Designing a minibinder for a Desulfovibrionaceae methyltransferase

The binder covers a patch of this methyltransferase made of an exposed strand, a neighbouring helix and a loop, with nonpolar side chains in the middle and arginines at the rim. All structures and binding outcomes here are a model's predictions, plausible guesses rather than measurements.

Target sequence: MEAHDQAVQRLMPEACGRRWIIERTSDLETLWESIGEDDFGGDERLPYWSELWPSSLTLADWLCDNAGRIQNRTCLDMGCGLGLTAIVGTSLGAQVVAFDYEVEPLRFAMGNATANAVPQPLWLQMDWRDPAIRRGRAGVIWGGDIVYETRFIEPVGRFIDLALSPDGVAWIAEPGRNIGPPFIRWMREHGFSCERALTRRFPHEDHSVTVHILEIQRDA

Starting binder: MLTFEIVADNMELKPNPSEGEPTARIFFEIDDDDADDALEFAKDYLERINDFFDDDDDLEILNVYLEDDENDDDKSILVVTIRLN

Predicted complex (target, then binder):
Amino acid sequence: MEAHDQAVQRLMPEACGRRWIIERTSDLETLWESIGEDDFGGDERLPYWSELWPSSLTLADWLCDNAGRIQNRTCLDMGCGLGLTAIVGTSLGAQVVAFDYEVEPLRFAMGNATANAVPQPLWLQMDWRDPAIRRGRAGVIWGGDIVYETRFIEPVGRFIDLALSPDGVAWIAEPGRNIGPPFIRWMREHGFSCERALTRRFPHEDHSVTVHILEIQRDA
Amino acid sequence: MLTFEIVADNMELKPNPSEGEPTARIFFEIDDDDADDALEFAKDYLERINDFFDDDDDLEILNVYLEDDENDDDKSILVVTIRLN
Repeated sequence: MEAHDQAVQRLMPEACGRRWIIERTSDLETLWESIGEDDFGGDERLPYWSELWPSSLTLADWLCDNAGRIQNRTCLDMGCGLGLTAIVGTSLGAQVVAFDYEVEPLRFAMGNATANAVPQPLWLQMDWRDPAIRRGRAGVIWGGDIVYETRFIEPVGRFIDLALSPDGVAWIAEPGRNIGPPFIRWMREHGFSCERALTRRFPHEDHSVTVHILEIQRDA
Repeated sequence: MLTFEIVADNMELKPNPSEGEPTARIFFEIDDDDADDALEFAKDYLERINDFFDDDDDLEILNVYLEDDENDDDKSILVVTIRLN
């Protein structure tokens, strides 16, 4: 019998003053074999969705600190991965629609929502370059570490421009990479304010890893 | 206009059903007792989340099928492929 006998690792990240249950694959070799060799060189999203990022933890804390701004609102979680920020959002009363390009992270994300006893977000597999969502309907959009190369600036910006309601807000958690300033400039050139609303530093050996929360809104 | 096709349980969806088209696959849990009415559940569920997918849209349901829910033996995963025209 062919079973989905996948090695699973349970992580217990802390955010919002509580521990969350997040399961992921622990068998990276099996994952690479399922991708094929040509995908390895051209698709960098797969390695990122299988791991927790400081951006996702920072964004989760940010959502909790801003719960009044998402409660009872239609919210999009962009590039949801294993589901941490979508799960946190739904636990705070947001009506979360969460999507990823790949199907596999959504299977983990659905199980993770169950494991945390939160209402299921609506899970979508969707390409943000060709989205199947109505223009201007998201009151809030958030994404963790989804602009990490220059080639993602325009697609992410165009998705925000498509989906964000006139009075909506988008929150992008970005690590302190050189890509941040070009993304901010692109948004400002295309009708949005884009400000660093939070900066969080994580100690790491003899240096720190920085994460910014970018707050993005349409210009008046 | 909505277009529906009831799909047998053994039908497999491709990861990217239409490159370059505005499509999405929606995943949600249903009780096994409700699986016989999968198409009706898909329509009803989409209407309940309609603030995001306005029922005046050119929403088209392309495919509906069921998977086993690995996390709950009493449930199935309903998979719905949509296109916004």

The binder's first strand pairs with the target's strand at W123 and Q125, while its second helix lies over the target's L122 and I133. Each mutant is built from the running best, initially the starting binder, and compared with it. Substitutions are always in the binder.

What happens with P to N at position 22 and D to G at position 54? Both sit in loops: P22 rests on the target's A132, and D54 forms salt bridges with its R134 and R137. The mutant is more likely to bind, by the model, and becomes the running best. N22 hydrogen-bonds to the backbone of the target's P131, while G54 only grazes R134. The new bond or a more flexible loop could outweigh the lost salt bridges.

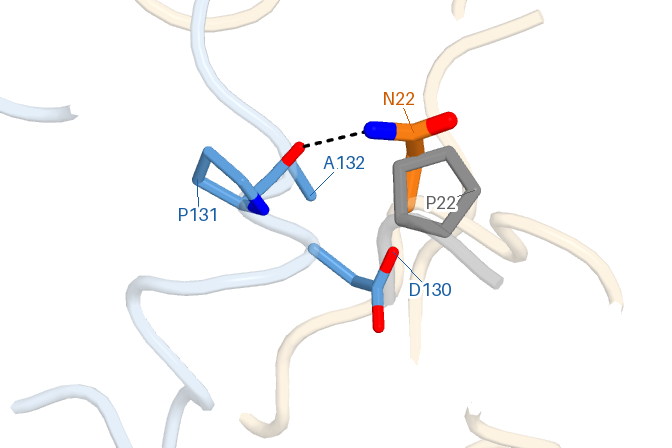
P to N at position 22 near the target's D130, P131 and A132, with the old side chain gray, the new one orange and target residues blue. Dashes in these pictures mark polar contacts in a single prediction; only those that persist from model to model count as bonds in the text.

How about T to I at position 23, F to L at position 52 and D to P at position 73? Strand residue T23 skims the target, loop residue D73 has no lasting contact, and helical F52 lies against the target's T74, L76, V97, I133 and R137. The predicted chance of binding hardly moves, so none is kept. L52 still covers V97 and I133 and keeps a backbone bond to the target's R134, which may suffice.

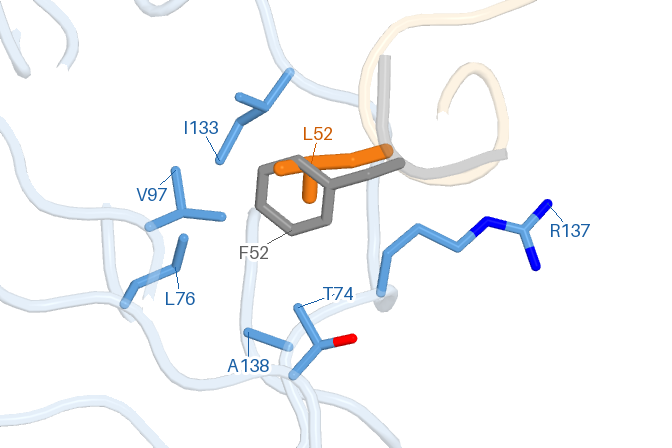
F to L at position 52, with the target's T74, L76, V97, I133 and R137.

What follows from A to R at position 24, R to L at position 25 and F to D at position 53? Strand residues A24 and R25 meet the target's M126 and Q125 respectively, and helical F53 covers its L122, L124 and I133. Binding becomes far less likely, by the model, which cannot place this mutant reliably. Putting charges against nonpolar surface is a plausible cause, though no substitution can be singled out.

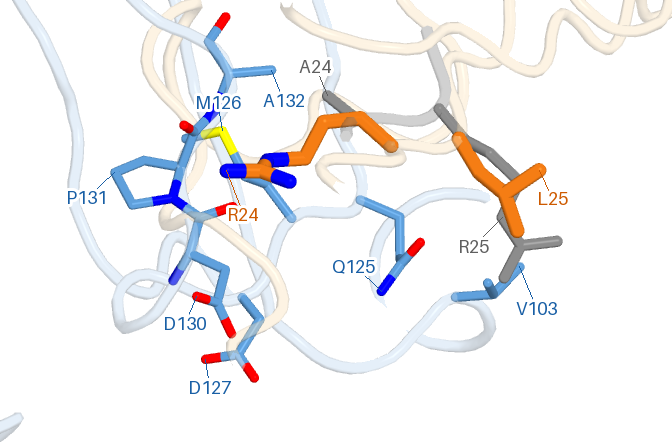
A to R at position 24 and R to L at position 25, overlaid on the earlier pose near the target's Q125 and M126.

And F to H at position 27 with L to M at position 84? From their strands, F27 touches the target's V103, L106 and M110, and L84 its A132 and I133. The model rates this mutant much less likely to bind and finds no dependable placement. Polar histidine may suit that greasy helix face poorly, but methionine could share the blame.

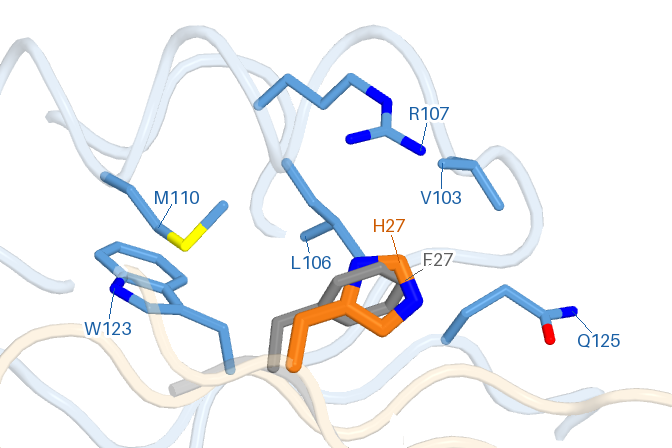
F to H at position 27, overlaid on the earlier pose beside the target's V103, L106 and M110.

What do E to N at position 21 and R to H at position 25 do? Loop residue E21 brushes the target's D130, and R25 bonds to its Q125 through both backbone and side chain. Predicted binding is about as likely as before, and neither is adopted. H25 loses the side-chain bond but preserves the strand pairing, which probably matters more.

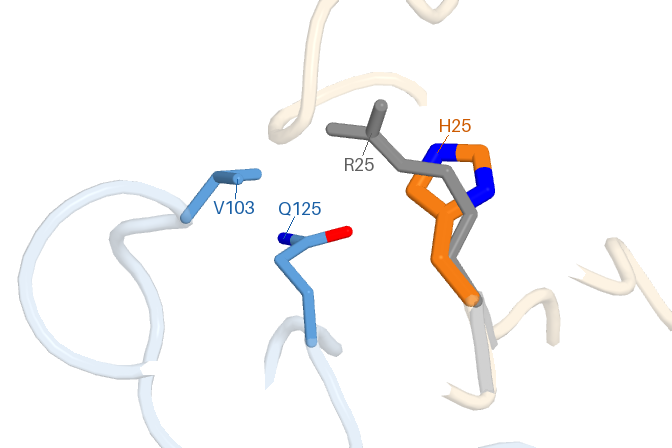
R to H at position 25, with the target's V103 and Q125.

Now consider I to V at position 26, D to Q at position 51 and F to H at position 53: what changes? Strand residue I26 and F53 share the target's L122 and L124, while helical D51 lightly touches its R134 and R137. The mutant is less likely to bind, by the model. V26 retains its partners and Q51 hydrogen-bonds to R137, but H53 loses hold of the target and the binder's F52 leaves I133. Lost nonpolar cover is the likeliest explanation.

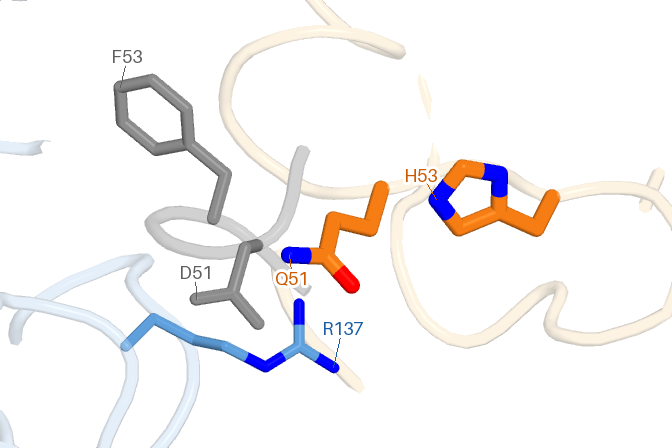
F to H at position 53 and D to Q at position 51 near the target's R137, with the old binder overlaid on the new pose.

What does A to L at position 24 do alone? The alanine sits against the target's M126. The modelled likelihood of binding falls sharply. Leucine also reaches the target's L124 and A132, yet the binder's N22 loses its bond to P131 and its I82 leaves A132. A bulky side chain here probably pushes its neighbours away.

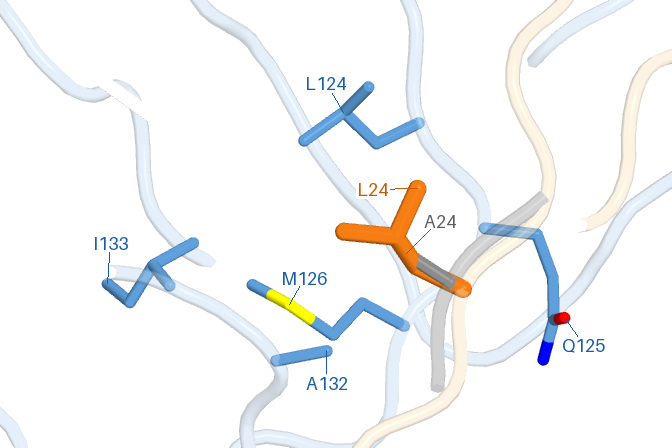
A to L at position 24, among the target's L124, M126 and A132.

How do L to A at position 13, P to N at position 17 and E to D at position 29 fare? The first two are loop residues without stable target contact; strand residue E29 hydrogen-bonds to the target's T114. The model finds binding about equally likely, so the running best stands. D29 gives up that bond and N17's backbone gains one to the target's Q125; these may cancel, or both be minor.

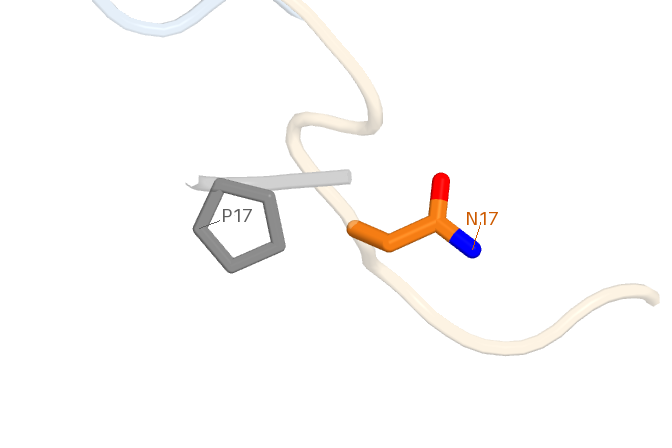
P to N at position 17, with the old binder overlaid on the new pose and no target residue close enough to show.

What about L to Y at position 13? The leucine makes no lasting contact with the target. The prediction is essentially unchanged, and leucine stays. Tyrosine finds no partner either, suggesting that this position lies outside the interface.

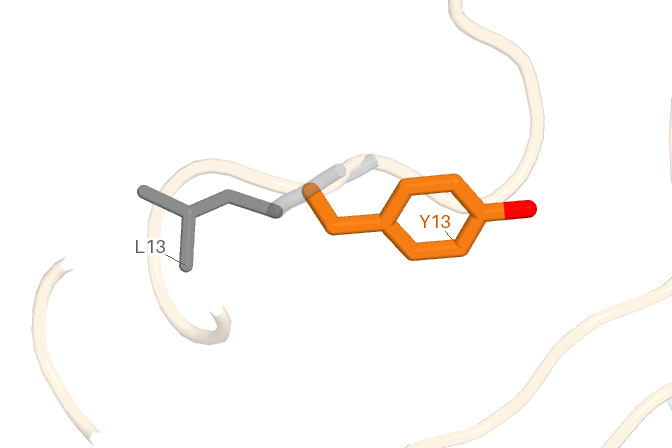
L to Y at position 13, with no target residue near enough to draw.

What happens with G to D at position 54, restoring the starting residue? Glycine only grazes the target's R134. By the model, this mutant is less likely to bind. D54 does form a salt bridge with R134, so the cost may lie in the loop's shape: glycine allows backbone angles that other residues resist.

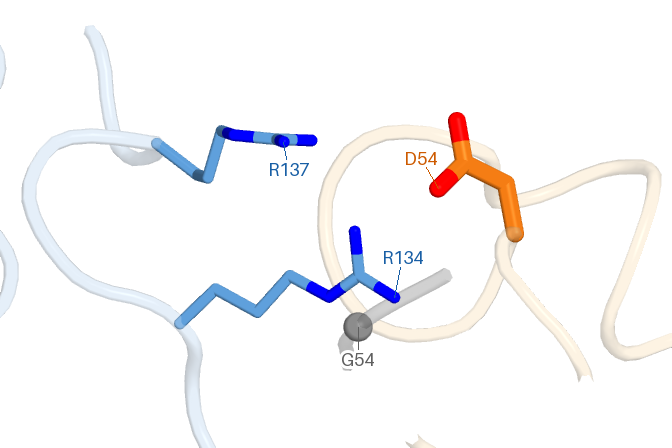
G to D at position 54 near the target's R134 and R137, with the old binder overlaid on the new pose.

Where does I to N at position 49 lead? This helical isoleucine leans on the target's L122. Binding is more likely, by the model, and the mutant becomes the running best. N49 has no stable target contact, although the binder's D55 gains a salt bridge with the target's R134. The helix end may settle differently, but the contacts do not fully explain the gain.

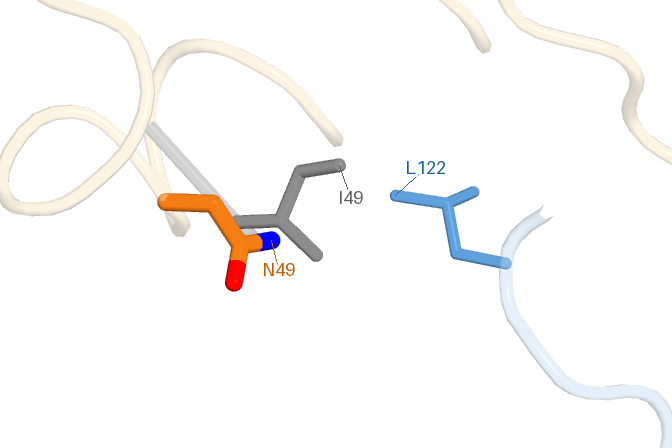
I to N at position 49, beside the target's L122.

What comes of D to V at position 72? This loop aspartate has no regular partner on the target. The predicted odds of binding stay about level, and aspartate remains. Valine reaches the target's T114, apparently too peripheral a contact to matter.

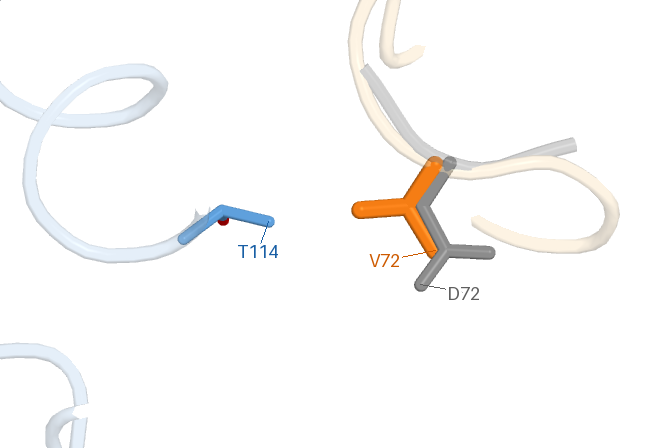
D to V at position 72, beside the target's T114.

How about N to E at position 10, E to L at position 29 and V to M at position 79? Loop residue N10 and strand residue V79 lack lasting target contacts, and E29 now just skims the target's M110, T114 and Q120. The model judges this mutant more likely to bind, and all three enter the running best. L29 settles against M110 and Q120, M79 brushes the target's R107, and E10 remains unengaged. Nonpolar contact with M110 plausibly helps, though leucine is not tested alone.

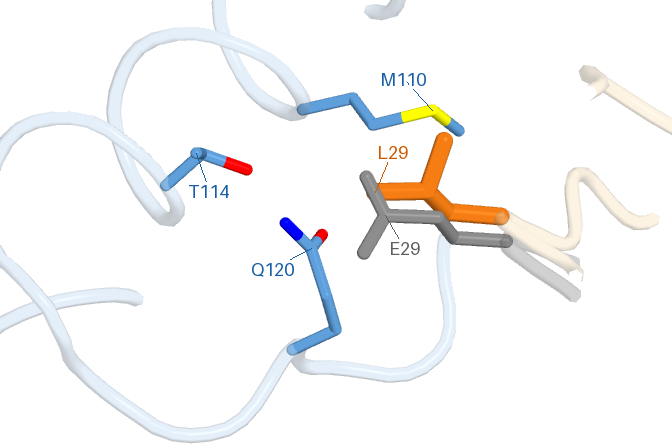
E to L at position 29, with the target's M110, T114 and Q120.

What results from F to Y at position 27 with G to I at position 54? F27 nestles among the target's V103, L106, M110 and W123, while G54 grazes its R134. The mutant comes out less likely to bind in the model. Y27 keeps the strand pairing but no longer presses on W123, I54 has no stable contact, and the binder's L29 and D51 lose M110 and R137 respectively. The added hydroxyl or a stiffer loop could be responsible.

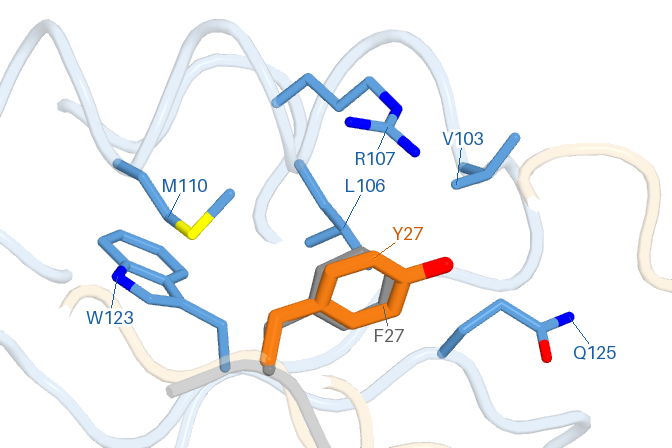
F to Y at position 27, among the target's V103, L106, M110 and W123.

What does G to D at position 54 do in the present running best? Glycine is still at the fringe of the target's R134. Once more binding is less likely, by the model. This time aspartate forms no salt bridge, and the binder's N22 stops resting on the target's D130 and P131. The result again suggests that this loop benefits from glycine's freedom.

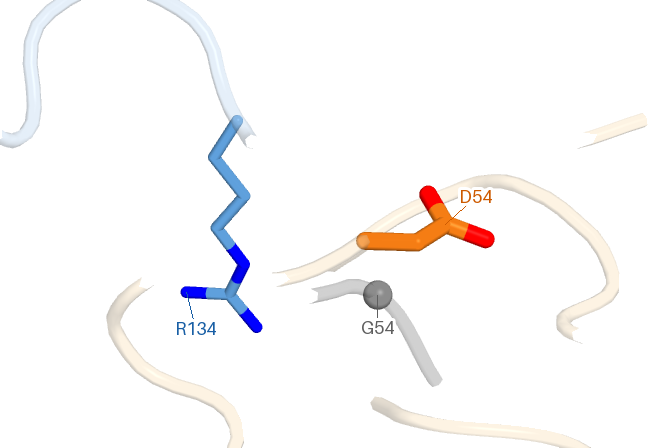
G to D at position 54, beside the target's R134.

And N to Q at position 71? This loop residue lightly touches the target's G111. The model sees no real change in the chance of binding, so asparagine stays. Glutamine makes the same faint contact. The binder's D51 loses its salt bridge to the target's R137, which therefore seems dispensable.

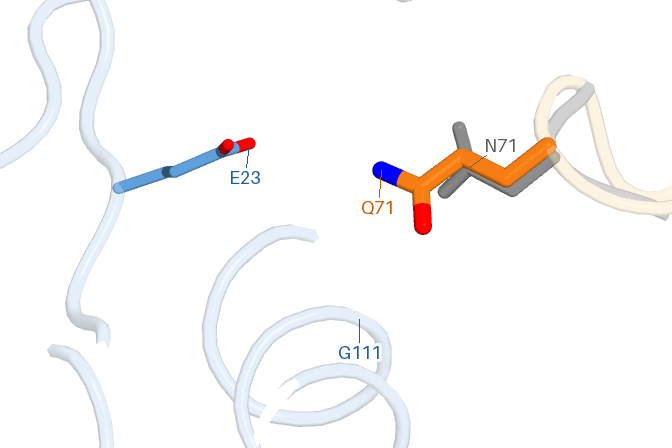
N to Q at position 71, near the target's E23 and G111.

What follows from N to F at position 22, F to Q at position 53 and M to E at position 79? N22 bonds to the target's P131, F53 covers its L122, L124 and I133, and M79 brushes its R107. This mutant is far less likely to bind, by the model. The binder shifts, F22 cannot make the hydrogen bond, and Q53 trades nonpolar contacts for a backbone bond to the target's R134. These losses probably outweigh E79's new salt bridge with R107.

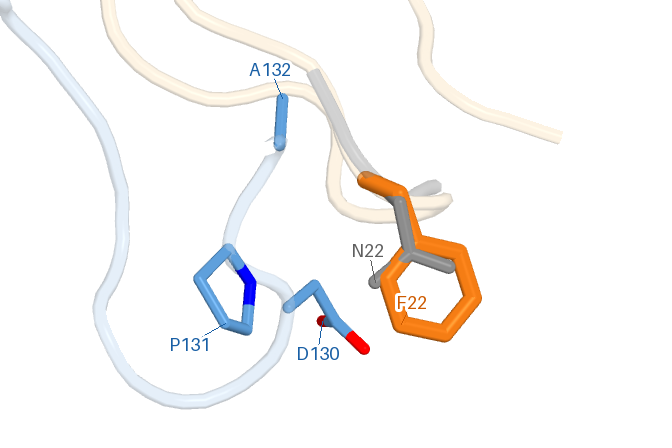
N to F at position 22, with the target's D130, P131 and A132.

What about I to P at position 82 with L to H at position 84? Both strand residues rest on the target's A132, and L84 also on its I133. The predicted chance of binding drops steeply. Neither replacement holds a target contact, and the binder's F53 loses I133. Proline may disrupt the strand, and histidine is probably too polar here.

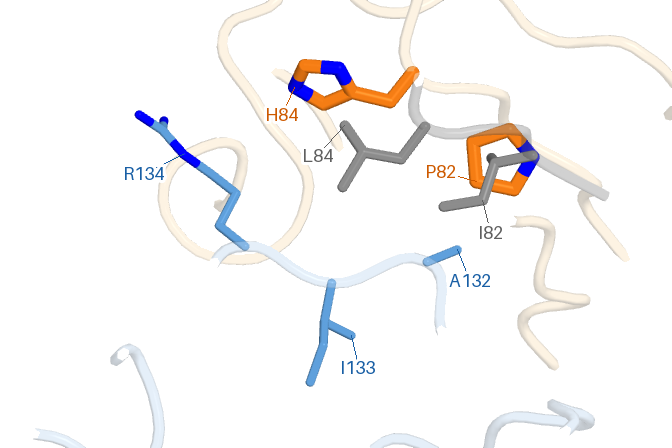
I to P at position 82 and L to H at position 84, near the target's A132, I133 and R134.

The best design overall carries E10, N22, L29, N49, G54 and M79. By the model, it is far more likely to bind than the starting binder, and its interface is confidently predicted.

Final binder: MLTFEIVADEMELKPNPSEGENTARIFFLIDDDDADDALEFAKDYLERNNDFFGDDDDLEILNVYLEDDENDDDKSILMVTIRLN

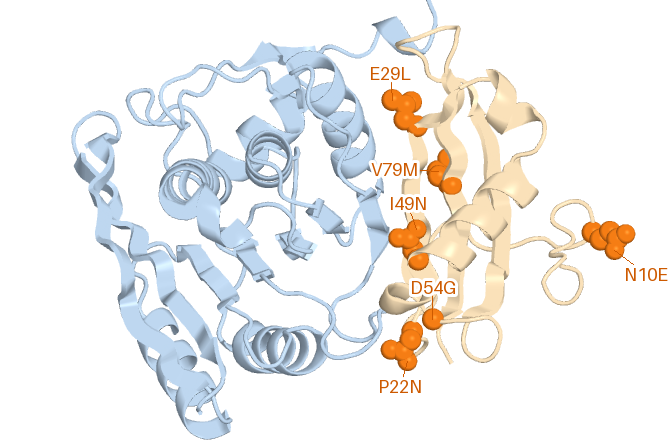
The final complex, with the target pale blue, the binder pale orange and side chains that differ from the start as orange spheres.

For this target, the predictions favor a binder strand paired with the target's W123 and Q125, with nonpolar side chains on both faces. On one face, the binder's F27 and L29 meet the target's helix around M110. On the other, its I26 joins F52, F53, I82 and L84 in covering the target's L122, L124, A132 and I133. Position 24 seems to need a small residue, position 54 does best with glycine, and asparagine at position 22 offers a hydrogen bond to the target's P131.

The predictions argue against bulk at position 24 and proline in the strand at position 82. They also disfavor polar replacements at positions 27, 53 and 84, although these, like the proline, are only tried alongside other substitutions. Salt bridges to the target's rim arginines appear in the final design, but adding one is no dependable route to better predicted binding.